Designing a minibinder against BnaA08g20020D

The target was the BnaA08g20020D protein from Brassiceae, or possibly one domain of it. Its site lay along helices bearing exposed leucines, isoleucines and valines, interspersed with polar and charged residues.

Target sequence: MSSRRSSRSRQSGSSRISDDQISDLVTKLQHLIPELRRRRSDKVSASKVLQETCNYIRNLHREVDDLSDRLSELLASTDDDSAEAAIIRSLLNY

Starting binder, 68 residues in three helices: MEKIIEKIIKRIKSFIENYKFIKKEFLKAIELLEKNGDKEIAKKFLKEFADEDKKSNIDEIEKLLKKI

The predicted pose of the binder on its target:
């Protein structure tokens, strides 16, 4: 009886290698997403991590848009003619 | 007022850097799913990301903010 750590993973080597790489990237994403990073008590599926990553990307887009709107309002309330102000007004379709 | 403007610009730059890094890792995960044969899941998340990215002006905002 050969007991060289009988492995049940020999059925699909190609799929297993990709699963390890996916798991590594999913773990990296889990540490990058604040909502997932704070949840240290539970295992999170790869599908859930990818969905939360999409949600976080959507939130980043919204926050940038909100901050850009606030910046435009502040620049409109000042008579700043600097190149910085002109660039920002151009970005916001002033 | 100027101090607030600088703070907002700095915050926008920080969000853009976070987006770029997360986008890079997210697209790597999708590519691996596609190569591993999980093509339906890869298509789903790639489409969801593409729809969101299409609405975004992040590349344009970053380009303009580099002049500051």
């Amino acid at each position: 009886m050969s007991s060289r750590r009988s492995s049940r993973s020999r059925q699909s080597g190609s799929s297993r290698i990709s699963d390890d790489q996916i798991s590594d990237l999913v773990t990296k994403l889990q540490h990058l997403i604040p909502e997932l990073r704070r949840r240290r008590s539970d295992k999170v599926s790869a599908s859930k991590v990818l969905q939360e990553t999409c949600n976080y990307i959507r939130n980043l887009h919204r926050e940038v848009d909100d901050l850009s709107d606030r910046l435009s309002e502040l620049l409109a309330s000042t008579d700043d003619d600097s190149a910085e102000a002109a660039i920002i007004r151009s970005l916001l379709n002033y | 007022m100027e101090k607030i403007i600088e703070k907002i610009i700095k915050r926008i730059k920080s969000f853009i850097e976070n987006y770029k890094f997360i986008k890079k890792e997210f697209l790597k995960a999708i590519e691996l799913l596609e190569k591993n044969g999980d093509k339906e899941i890869a298509k789903k998340f790639l489409k969801e990301f593409a729809d969101e990215d299409k609405k975004s002006n992040i590349d344009e905002i970053e380009k303009l903010l580099k002049k500051i």

All structures and binding effects described here were inferred by computation, and none was measured. Each round made one or more replacements in the baseline, the best design up to that point, and was judged against it.

Round 1 made R11H and E52P, and predicted binding was weaker. Binder H11 only grazed target L67, where arginine had packed. Binder E52 had formed a salt bridge with target R58 and a hydrogen bond with H61, whereas proline held no steady contact and may also have strained the second helix. The baseline stayed.

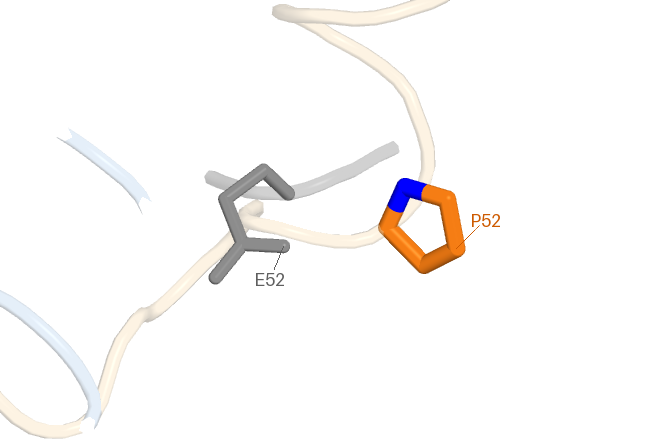
E52P, with the old binder laid onto the new pose, the old side chain gray and the new one orange; target residues, blue in these close-ups, are too distant to be drawn. These views use one predicted model apiece and draw its polar contacts as dashes; some don't hold up in repeat predictions, and the text doesn't count them.

Round 2 combined F15W, E25D and F49L, which weakened predicted binding. Originally, binder F15 lay against target L60, E63, V64 and L67, binder E25 paired with target K28, and binder F49 touched target I57. The variant could not be placed reliably, so no new contacts explained the loss, and it was dropped.

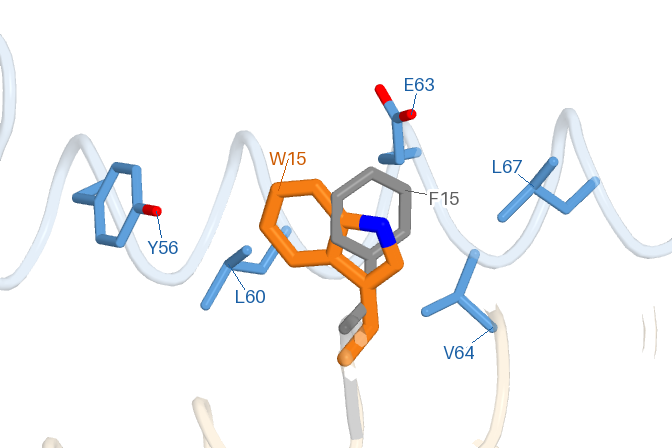
F15W with target Y56, L60, E63, V64 and L67.

Round 3 tried F15L alone, and predicted binding became stronger. The binder's leucine kept target L60, E63 and V64 while giving up L67. Binder R11 gained a salt bridge to target E63, and binder I58 reached target V64. A smaller hydrophobic side chain probably let its neighbors settle against the target. This became the baseline.

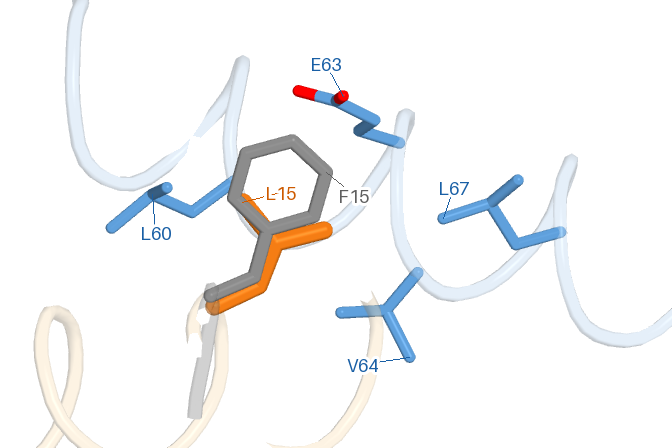
F15L with target L60, E63, V64 and L67.

Round 4 made I68L, leaving predicted binding about the same. The binder's last residue shifted from target E84 and I88 to I87, apparently trading one peripheral contact area for another. The replacement was not kept.

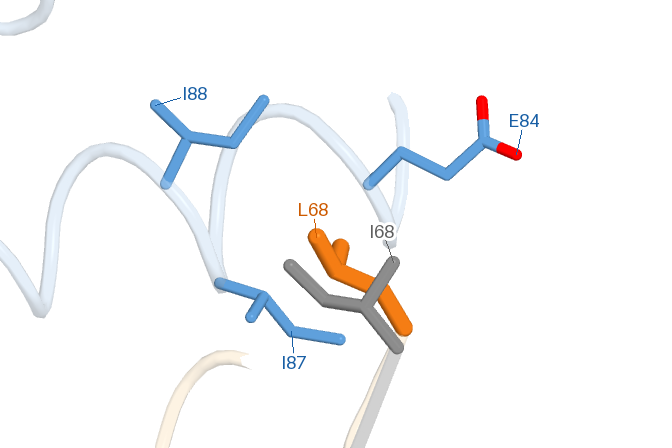
I68L with target E84, I87 and I88.

In round 5, E25I and N57R gave stronger predicted binding. Binder I25 retained the glutamate's contacts with target K28 and L29 and added L25, plausibly suiting this leucine-rich surface better than a charge. Binder N57 had hardly reached target D65, while the longer arginine hydrogen-bonded to the backbone of target L91 and lay against Y94. Either could have driven the gain, and both were carried forward.

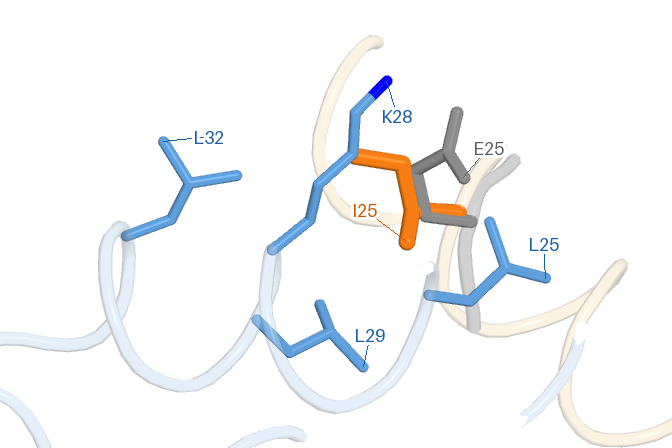
E25I with target L25, K28, L29 and L32.

Round 6 paired E48K with E52I, and predicted binding strengthened. Both binder glutamates had formed salt bridges with target R58, and both bridges disappeared. Binder K48 still hydrogen-bonded to target Q51 and touched C54. Binder I52 lost the hydrogen bond to target H61 but packed against I57, R58 and H61. Hydrophobic packing may have outweighed the lost polar bonds, though neither replacement was tested alone. Both entered the baseline.

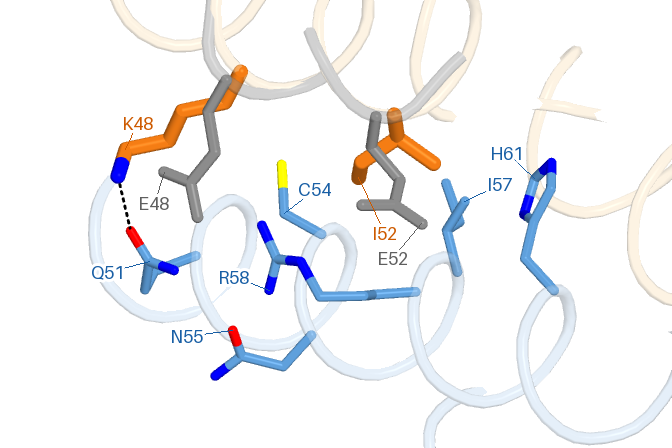
E52I and E48K with target Q51, C54, N55, I57, R58 and H61.

Round 7 brought N36K and K67A, with little change in predicted binding. At binder position 36, a hydrogen bond to target D19 became a salt bridge, and contact with target S18 was lost. Binder K67 had no steady partner, and alanine merely brushed target I87. The baseline was retained.

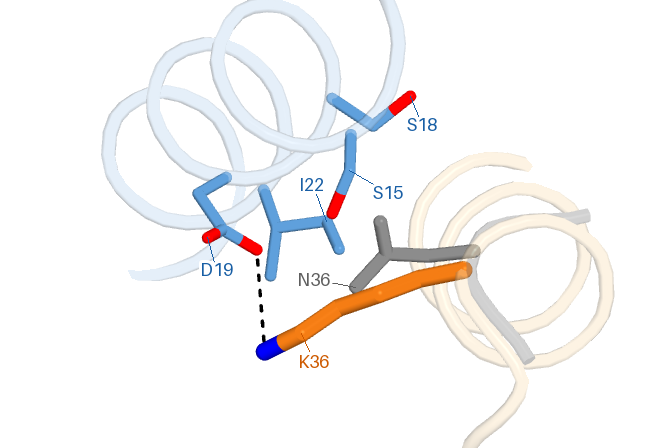
N36K with target S15, S18, D19 and I22.

Predicted binding also held level in round 8, with I25L and L33M. The leucine at binder position 25 kept target L29 but lost L25 and K28. Binder M33 kept target I22 and extended to L50. These shifts may have offset each other, and neither was adopted.

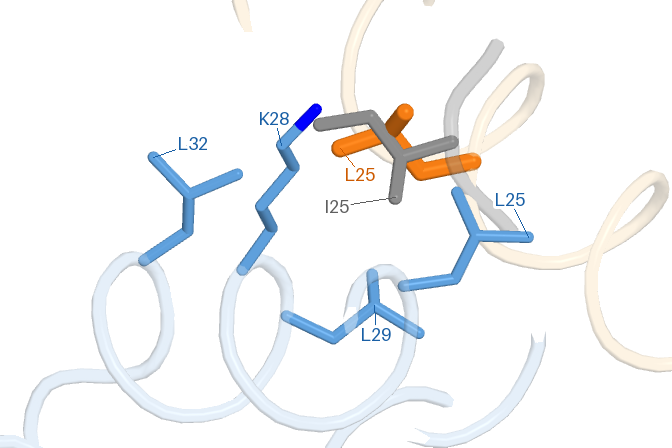
I25L with target L25, K28, L29 and L32.

Round 9 introduced Y19F and L64I, and predicted binding barely moved. Binder F19 met target I57 and H61 just as tyrosine had, suggesting that the hydroxyl was dispensable. Binder I64 added target I87 to its contact with L91. The baseline stood.

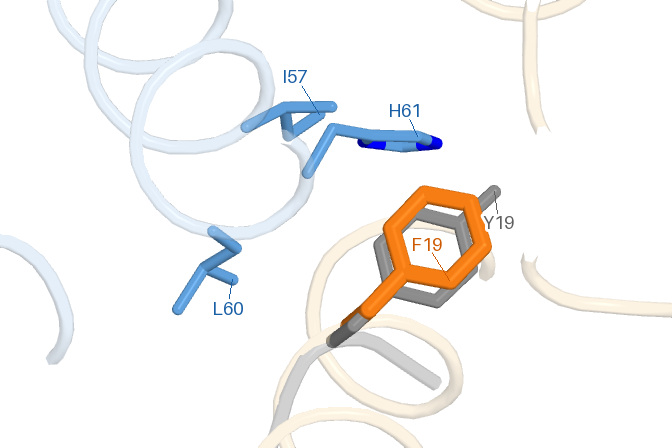
Y19F with target I57, L60 and H61.

Round 10 made I5D, I22M and L33Y, for essentially unchanged predicted binding. Binder D5 largely gave up the isoleucine's packing against target L71. Binder M22 preserved contacts with target L32, I33, Y56 and I57 and added L29, while binder Y33 reached target L50 as well as I22. Gains may have masked a loss, and none was kept.

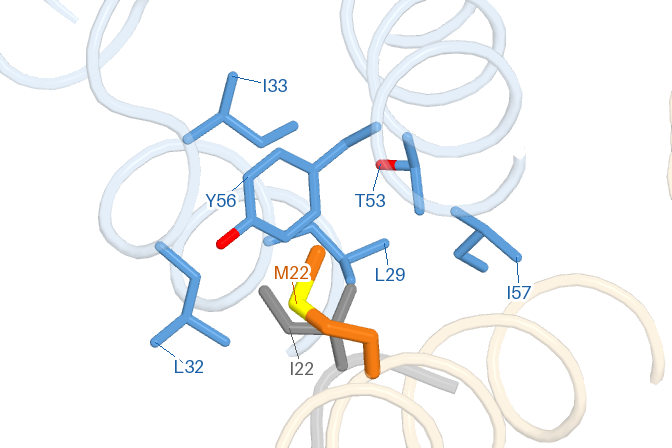
I22M with target L29, L32, I33, T53, Y56 and I57.

With I22F and I68V in round 11, predicted binding was much weaker. Binder F22 exchanged target I33 for L29, and binder V68 moved from target I88 to E84 and I87. These modest shifts did not explain so large a drop. Perhaps a rigid ring fitted poorly where flexible methionine had been accommodated, but the valine could not be excluded. Both were discarded.

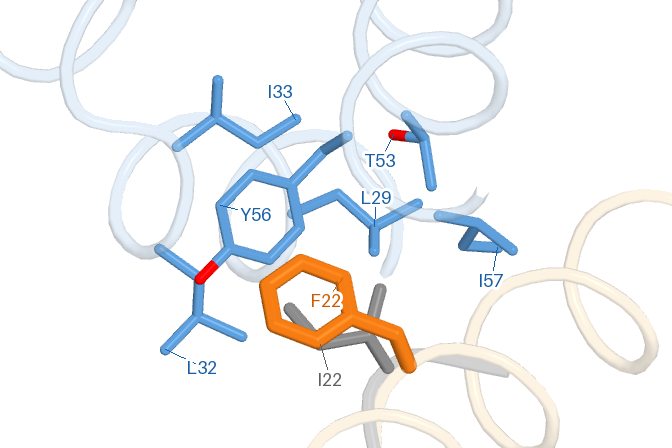
I22F with target L29, L32, I33, T53, Y56 and I57.

Round 12 combined I12S, Y19K and L33V, and predicted binding weakened sharply. The original binder residues had packed against target L67, I57 and H61, and I22, respectively. No dependable binding arrangement emerged for the variant. Removing hydrophobic surface all along the first helix was a plausible cause, and the baseline remained.

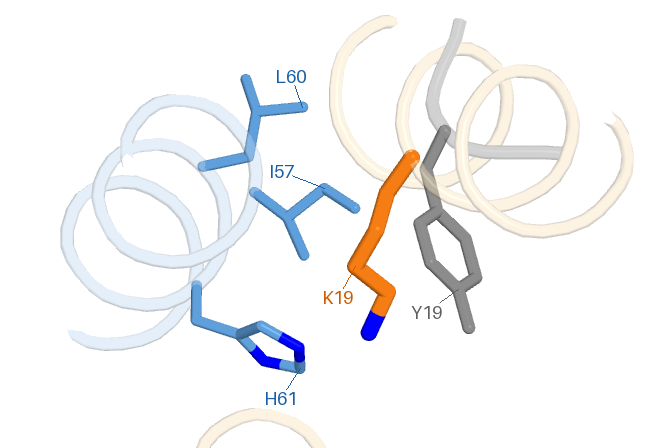
Y19K with target I57, L60 and H61.

Round 13 tested A29L alone, and predicted binding was much as before. Binder A29 had touched only target L25, whereas leucine also reached I22, V26 and L50. There was evidently room for it, but more contacts did not bring a predicted gain, and it was not retained.

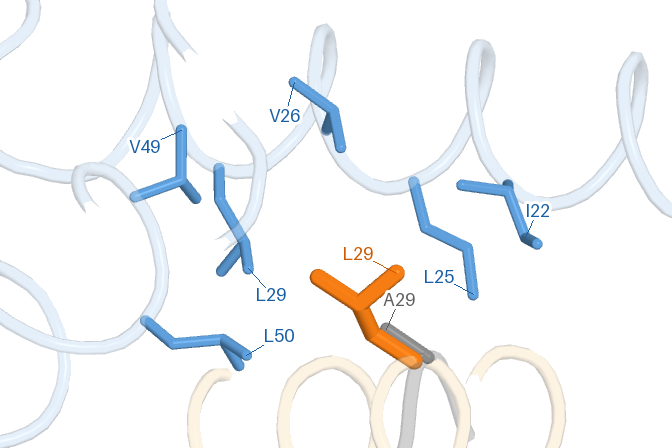
A29L with target I22, L25, V26, L29, V49 and L50.

In round 14, F49V and I52F led to weaker predicted binding. Binder V49 lost the phenylalanine's contact with target I57. Binder F52 kept target I57, R58 and H61 and added C54, while binder N18 lost its hydrogen bond to target Y56. Shrinking position 49 may have left a gap that the new ring could not fill. The pair was set aside.

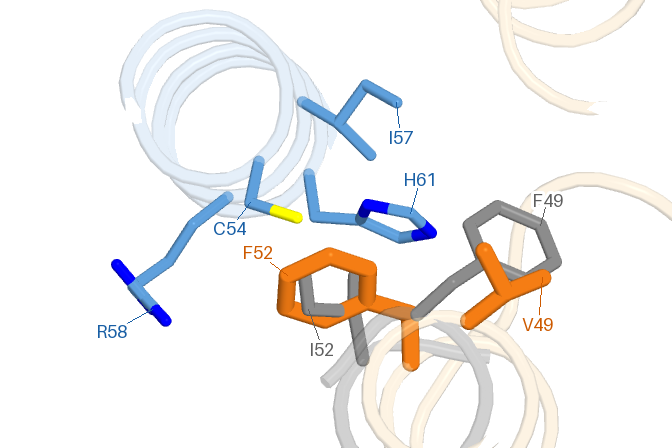
I52F and F49V with target C54, I57, R58 and H61.

Round 15 made N18E, D53E and L64W, and predicted binding grew stronger. Binder E18 kept the hydrogen bond to target Y56 and added packing against Y56 and L60. Binder E53 hydrogen-bonded to target H61, where the shorter aspartate had no steady contact. Binder W64 left target L91 and spread across S68, L71, S72 and L75. Greater reach may have helped at each position, though their contributions were not separated. All were carried forward.

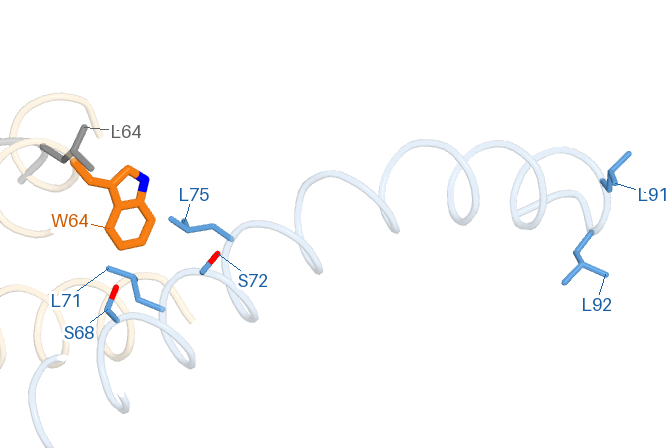
L64W with target S68, L71, S72, L75, L91 and L92.

Round 16 tried R11E and I30V, with no appreciable change in predicted binding. Binder E11 still lay against target L67 but lost the salt bridge to E63, suggesting that this pairing was not essential. Binder position 30 had no steady target contact either way. The baseline was kept.

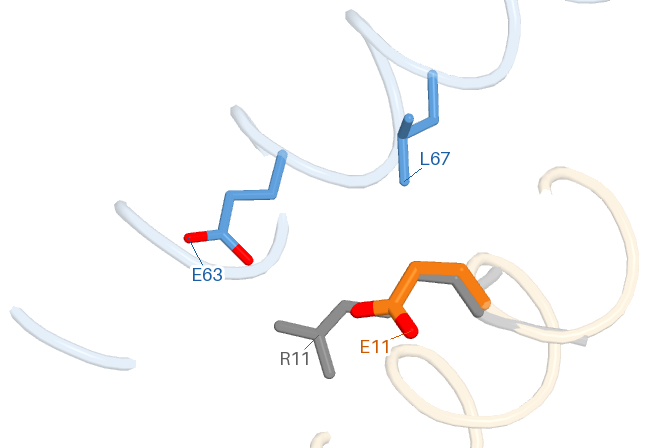
R11E with target E63 and L67.

The best design came from round 15 and carried F15L, N18E, E25I, E48K, E52I, D53E, N57R and L64W. Its predicted binding was far stronger than the starting design's, and its interface was modelled with confidence.

Final sequence: MEKIIEKIIKRIKSLIEEYKFIKKIFLKAIELLEKNGDKEIAKKFLKKFADIEKKSRIDEIEKWLKKI

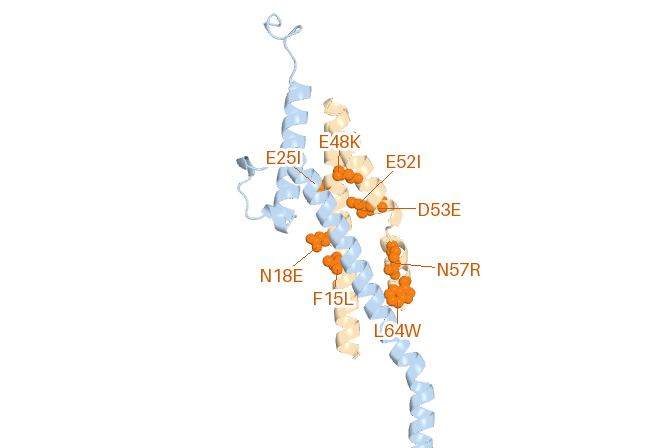
The whole final complex, with the target pale blue, the binder pale orange and side chains that differ from the start as orange spheres.

Overall, the predictions favored a long hydrophobic face on the binder's first helix. Binder I12 covered target L67, binder Y19 met target I57 and H61, and binder I22, I25 and F26 spanned target L25, L29, L32, L50, C54 and Y56. Leucine was preferred to phenylalanine at binder position 15, the only gain traced to a single replacement. On the other helices, the favored combination had F49 and I52 around target I57 and R58, and a broad W64 over target L71 and L75.

The predictions also favored long polar side chains alongside this packing: binder E18 at target Y56, binder K48 at target Q51, binder E53 at target H61, and binder R57, which in the final model formed salt bridges with target D65 and D69. Extra bulk at binder positions 29 and 33 brought no evident benefit. Changes to avoid, on the evidence of combined replacements only, were tryptophan at 15, phenylalanine at 22, proline or phenylalanine at 52, smaller side chains at 49, and polar residues at 12 and 19.